# Reading an antibody interface with a Xenorhabdus bovienii protein

The starting design is an antibody Fv that sits against a largely helical surface of its target, a putative DNA binding protein from Xenorhabdus bovienii.

Target sequence: MNAQRLVAARKARRVSQQELGEALGINPEQAIGRISRYERGVSTPAYKIVRQIAKILNMPSWYFYTEDDDFAEQVLILYRENNPNRLLITKLQEQVQAQEYQEYTDALKEIQKIIGSLKNL

Starting design: VH: EVQLVQSGAEVKKPGESLKISCKGSGYSLTNYFVGWVRQMPGKGLEWMGIIIANVGYIRYSPSFQGQVTISADKSITTAYLQWSSLKASDTAMYYCARRDDDGLMAYWGQGTLVTVSS VL: DIVMTQTPLSSPVTLGQPASISCRSSQSLQDKYGDYYLSWLQQRPGQPPRLLIYDASNLYSGVPDRFSGSGAGTDFTLKISRVEAEDVGVYYCMQSLQKPYTFGGGTKVEIK

Numbering runs sequentially along each chain and follows no antibody scheme. Heavy-chain CDR-H2 lies against target E22, A23, K55 and I56, while light-chain CDR-L1 reaches target V7, K11, S36 and E39. Both chains meet target R14, in a loop, and target E19, on a helix.

Each candidate is compared with the parent, the best design so far. All structures and outcomes here are computed predictions, and none has been tested by experiment.

## 1. Heavy-chain D102G

Heavy-chain D102, in CDR-H3, makes a backbone hydrogen bond to target R14. Would D102G be expected to bind less well than the parent?

Result: No, predicted binding is about the same, and the parent stays. Glycine keeps the bond, which needs no side chain, and heavy-chain F33 gains contact with target I56.

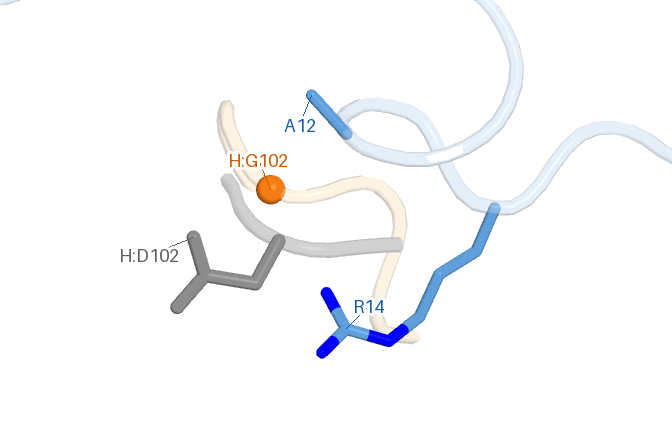
Heavy-chain D102G near target A12 and R14, with the old side chain gray, the new residue orange and the target's residues blue. The close-ups each come from a single predicted structure, whose polar contacts are dashed; the description keeps to bonds found in a majority of the models.

## 2. Light-chain Y33A

Light-chain Y33, in CDR-L1, rests against target V7 and K11 and hydrogen-bonds to target E39. Would Y33A be predicted to bind more weakly than the parent, or more strongly?

Result: More weakly, the prediction says, so tyrosine stays. The candidate cannot be placed reliably on the target. Alanine presumably costs both the ring's packing and the hydroxyl's bond.

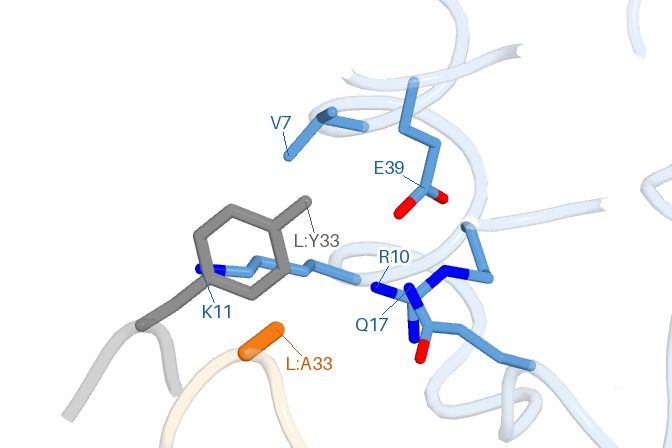
Light-chain Y33A with target V7, K11 and E39.

## 3. Heavy-chain D101S

Heavy-chain D101, in CDR-H3, only grazes target A12 and R13. Claim: D101S is a better predicted binder than the parent. Agree or disagree?

Result: Agree, it is predicted to bind better and becomes the parent. Serine lies against target R80 and E81, and heavy-chain T30 reaches target R86. Removing a negative charge may ease the approach to the acidic E81.

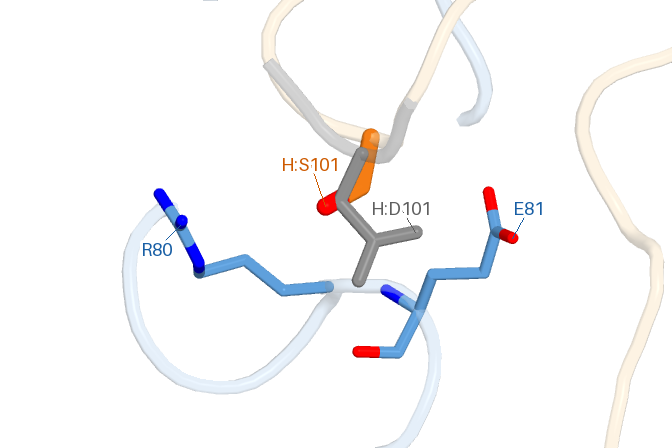
Heavy-chain D101S near target R80 and E81, with the old binder overlaid on the new pose.

## 4. Light-chain Y101H

Light-chain Y101, in CDR-L3, hydrogen-bonds to target E19. How does Y101H fare against the parent?

Result: It is predicted to fare about equally and is not kept. Histidine makes no lasting target contact. The lost bond may be dispensable because other binder residues also engage target E19.

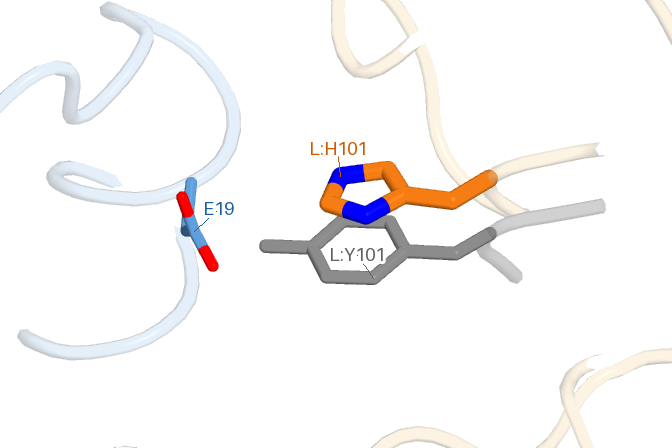
Light-chain Y101H beside target E19.

## 5. Heavy-chain D102Q

In the current parent, heavy-chain D102 has a salt bridge with target R80 as well as its backbone bond to target R14. Would D102Q be expected to bind less well?

Result: Yes, modelled binding is weaker, so aspartate stays. Neutral glutamine keeps the backbone bond but loses the salt bridge. Glycine was perhaps tolerated earlier because that parent had no such bridge to lose.

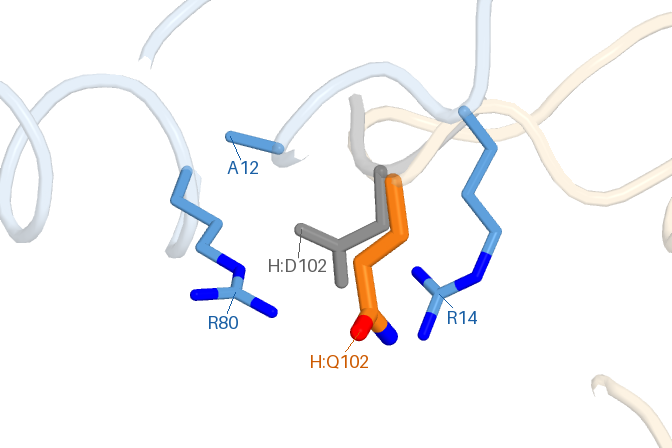
Heavy-chain D102Q with target A12, R14 and R80.

## 6. Heavy-chain Y57F

Heavy-chain Y57, in CDR-H2, lies over target E22 and A23 and hydrogen-bonds to that glutamate. Would Y57F weaken or strengthen predicted binding?

Result: Stronger binding is predicted, and the mutation is carried forward. Phenylalanine keeps the packing without the bond. The ring seems to be the useful part, while the hydroxyl may not repay the cost of shedding its surrounding water.

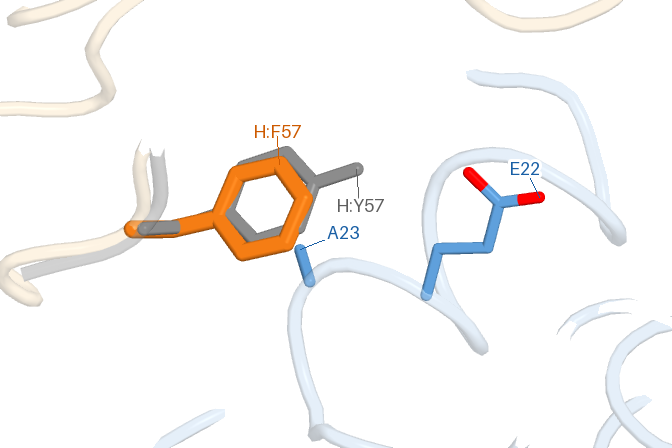
Heavy-chain Y57F beside target E22 and A23.

## 7. Light-chain Q98L

Light-chain Q98, in CDR-L3, sits against target Q18. Claim: Q98L improves on the parent's predicted binding. Agree or disagree?

Result: Disagree; it is predicted to bind worse and is dropped. Leucine still touches target Q18, so the contacts do not explain the loss. A polar neighbour may simply suit that glutamine better.

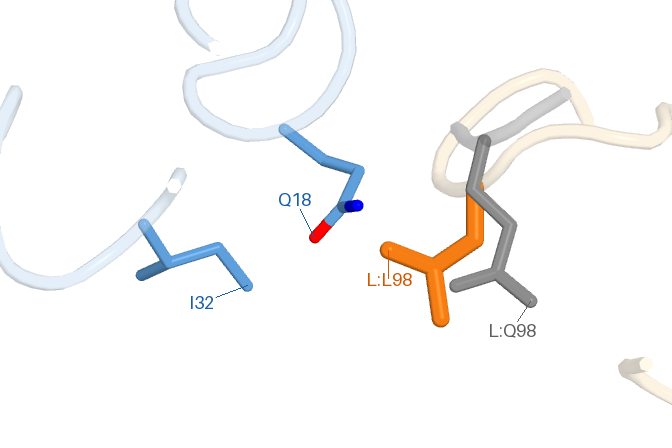
Light-chain Q98L with target Q18 and I32.

## 8. Light-chain S96T

Light-chain S96, in CDR-L3, brushes target S16 and E19. Briefly, how does S96T compare with the parent?

Result: The two are predicted to fare about equally, and serine stays. Threonine makes only marginal contact with target E19, so its extra methyl group probably has little to act on.

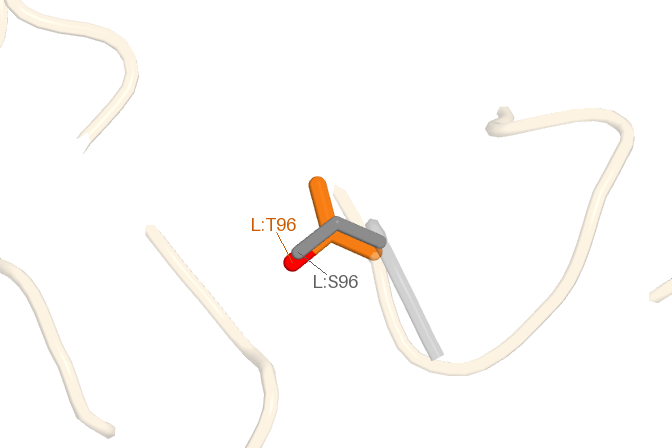
Light-chain S96T, with no target residue close enough to draw.

## 9. Light-chain L97T

Light-chain L97, also in CDR-L3, hydrogen-bonds through its backbone to target S16. Would L97T be expected to bind less well than the parent?

Result: Yes, predicted binding falls, and leucine stays. Threonine only skims target S16. Light-chain Y37 loses its packing on target S16, as does light-chain D55 on target R14, although heavy-chain S101 gains contacts with target E81. Leucine may hold the loop in shape for the backbone bond.

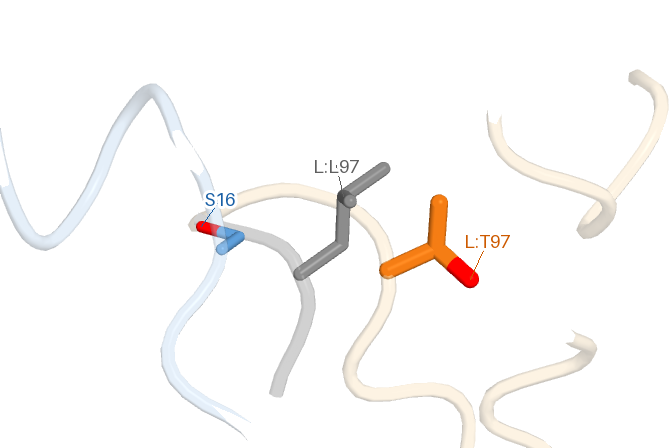
Light-chain L97T beside target S16.

## 10. Heavy-chain N54W

Heavy-chain N54, in CDR-H2, hydrogen-bonds to the backbone of target K55. Is N54W expected to bind more weakly than the parent, or more strongly?

Result: Far more weakly, by prediction, and it is discarded. Tryptophan leans on target K55 without the bond, while heavy-chain Y27 gains contact with target E81. The bulky ring probably cannot reproduce the small amide's bonding geometry.

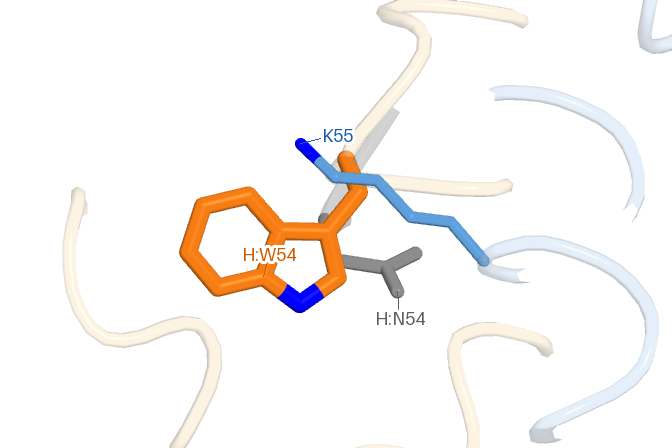
Heavy-chain N54W beside target K55.

## 11. Heavy-chain Y32L

Heavy-chain Y32, in CDR-H1, has only glancing contact with target N58. Claim: Y32L is the better predicted binder. Agree or disagree?

Result: Disagree; computed binding is worse, and the parent stands. Leucine finds no stable target contact, though heavy-chain Y27 meets target N82. These changes hardly explain the result; the ring may support the antibody's own loops.

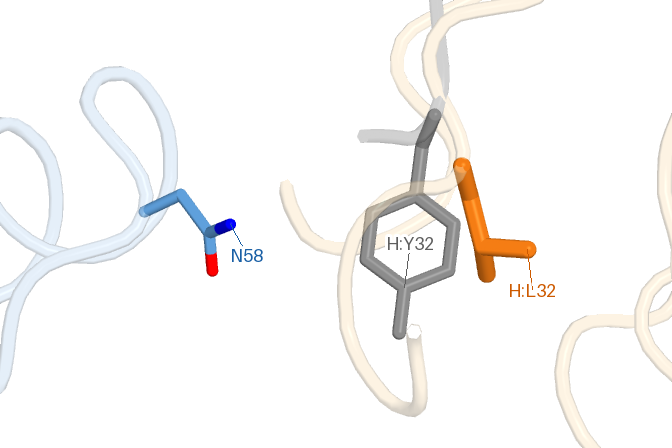
Heavy-chain Y32L near target N58.

## 12. Heavy-chain R99E

Heavy-chain R99, in CDR-H3, forms a salt bridge with target E19. In short, how does R99E fare against the parent?

Result: It is predicted to fare far worse, so arginine stays. The antibody shifts, and glutamate pairs with target R13. Despite some new contacts, heavy-chain N54 loses its bond to target K55, and heavy-chain F57 and L104 leave target E22 and R14, respectively. Repulsion from target E19 plausibly drives the move.

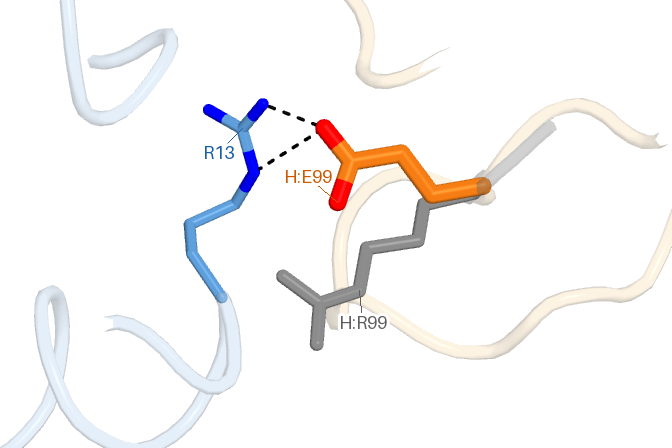
Heavy-chain R99E near target R13, with the old binder overlaid on the new pose.

## 13. Light-chain Y37D

Light-chain Y37, in CDR-L1, rests on target S16. Would Y37D be expected to bind less well than the parent?

Result: Yes, predicted binding is much weaker, and the mutation is dropped. No dependable bound arrangement emerges. A short, charged side chain likely cannot fill the space the ring occupies.

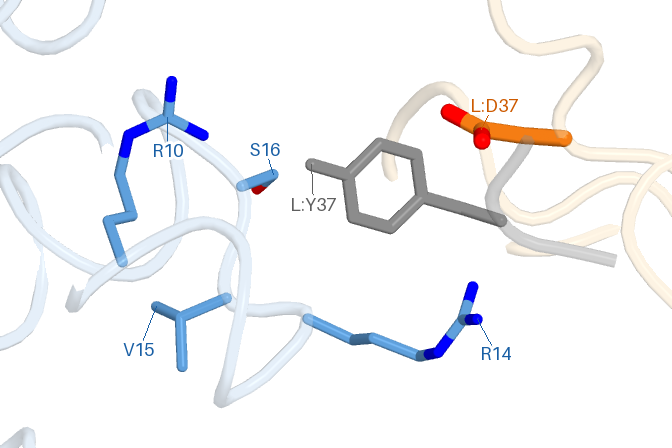
Light-chain Y37D with target R10, R14, V15 and S16.

## 14. Light-chain K99L

Light-chain K99, in CDR-L3, lies against target E19 and forms a salt bridge with it. Would K99L make predicted binding weaker or stronger?

Result: Far stronger binding is predicted, and this candidate becomes the parent. Leucine packs against target E19 and E22, and light-chain Y37 gains a hydrogen bond to target R10. Glutamates have nonpolar stems, and covering them may be worth more than burying a lysine, especially as heavy-chain R99 already offers target E19 a countercharge.

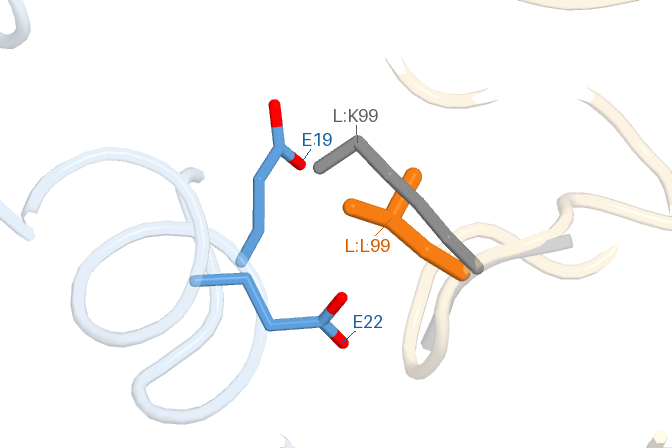
Light-chain K99L beside target E19 and E22.

## 15. Heavy-chain F33W

Heavy-chain F33, in CDR-H1, just reaches target E19. Claim: F33W beats the parent in predicted binding. Agree or disagree?

Result: Disagree; it is modelled as about equal and is not kept. Tryptophan contacts target V15 and E19 and bonds to the backbone of target I56, while heavy-chain R99 bonds to that of target R13. Losses may offset these gains: light-chain Y37 loses its bond to target R10, and light-chain L99 its packing on target E22.

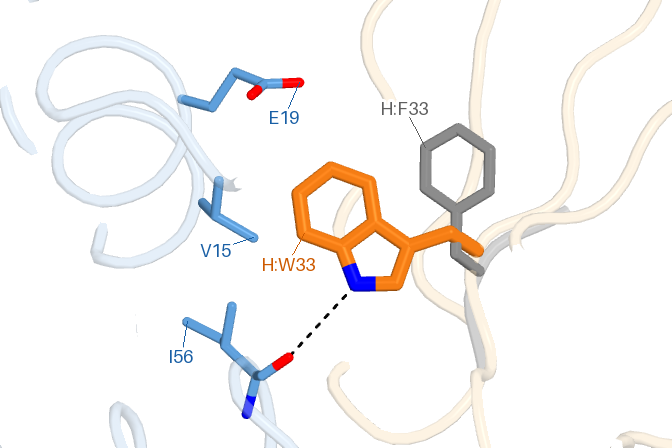
Heavy-chain F33W with target V15, E19 and I56.

## 16. Heavy-chain I52L

Heavy-chain I52, in CDR-H2, lightly touches target E19, A23 and I56. How, briefly, does I52L compare with the parent?

Result: It is predicted to fare about equally, and isoleucine stays. Leucine and heavy-chain F33 settle against target I56, while target E81 gains packing from heavy-chain Y32 and a salt bridge with heavy-chain R98. Why these added contacts bring no clear benefit is not evident.

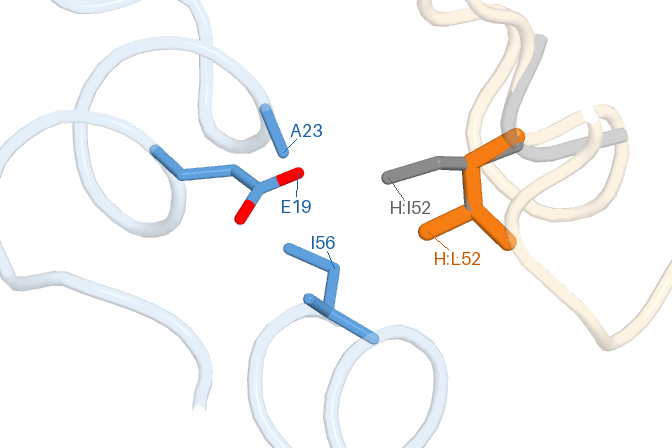
Heavy-chain I52L with target E19, A23 and I56.

## 17. Light-chain Y37R

Light-chain Y37 now hydrogen-bonds to target R10 besides resting on target S16. Would Y37R be expected to bind less well than the parent?

Result: Yes, far less well in the prediction, so tyrosine stays. Arginine lies against target R14 and bonds to its backbone. Light-chain D35 loses its salt bridge with target K11, light-chain D55 its packing on target R14, and light-chain L97 its bond to target S16. Since aspartate also fares badly, the site appears to prefer an uncharged ring to either charge.

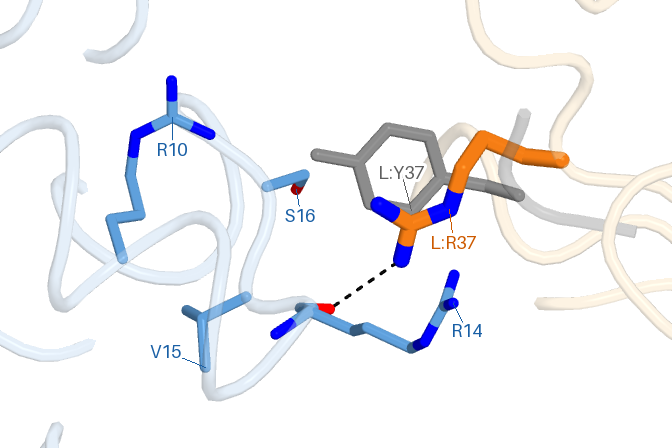
Light-chain Y37R with target R10, R14, V15 and S16.

## The final design

The best design combines heavy-chain D101S and Y57F with light-chain K99L. It is predicted to bind far better than the starting design, and its interface is modelled with confidence.

Final sequence: VH: EVQLVQSGAEVKKPGESLKISCKGSGYSLTNYFVGWVRQMPGKGLEWMGIIIANVGFIRYSPSFQGQVTISADKSITTAYLQWSSLKASDTAMYYCARRDSDGLMAYWGQGTLVTVSS VL: DIVMTQTPLSSPVTLGQPASISCRSSQSLQDKYGDYYLSWLQQRPGQPPRLLIYDASNLYSGVPDRFSGSGAGTDFTLKISRVEAEDVGVYYCMQSLQLPYTFGGGTKVEIK

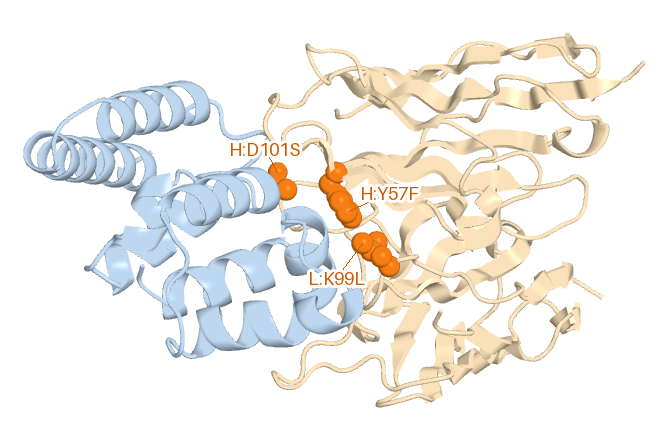
The final complex, with the target pale blue, the binder pale orange and the mutated side chains as orange spheres.

## What this target wants from a binder

Around target E19 and E22, the predictions favor positive charge combined with nonpolar cover. Heavy-chain R99 and R59 supply the salt bridges, while light-chain L99 and heavy-chain F57 pack against the helix and outperform their more polar predecessors.

In CDR-L1, they favor tyrosines that both pack and hydrogen-bond: light-chain Y33 at target V7 and E39, and light-chain Y37 at target S16 and R10. Nearby, light-chain D35 and D55 pair with target K11 and R14, though no candidate varies them.

Elsewhere, they favor a small amide at heavy-chain N54 for the backbone of target K55, and neutral heavy-chain S101 beside acidic D102 at target R80. Light-chain L97 and Q98 and heavy-chain Y32 also seem worth keeping despite their modest contacts.

The predictions most strongly disfavor charge reversal at heavy-chain 99, a charged residue at light-chain 37 and a bulky ring at heavy-chain 54. Extra contacts alone, as at heavy-chain 33 and 52, bring no clear predicted gain.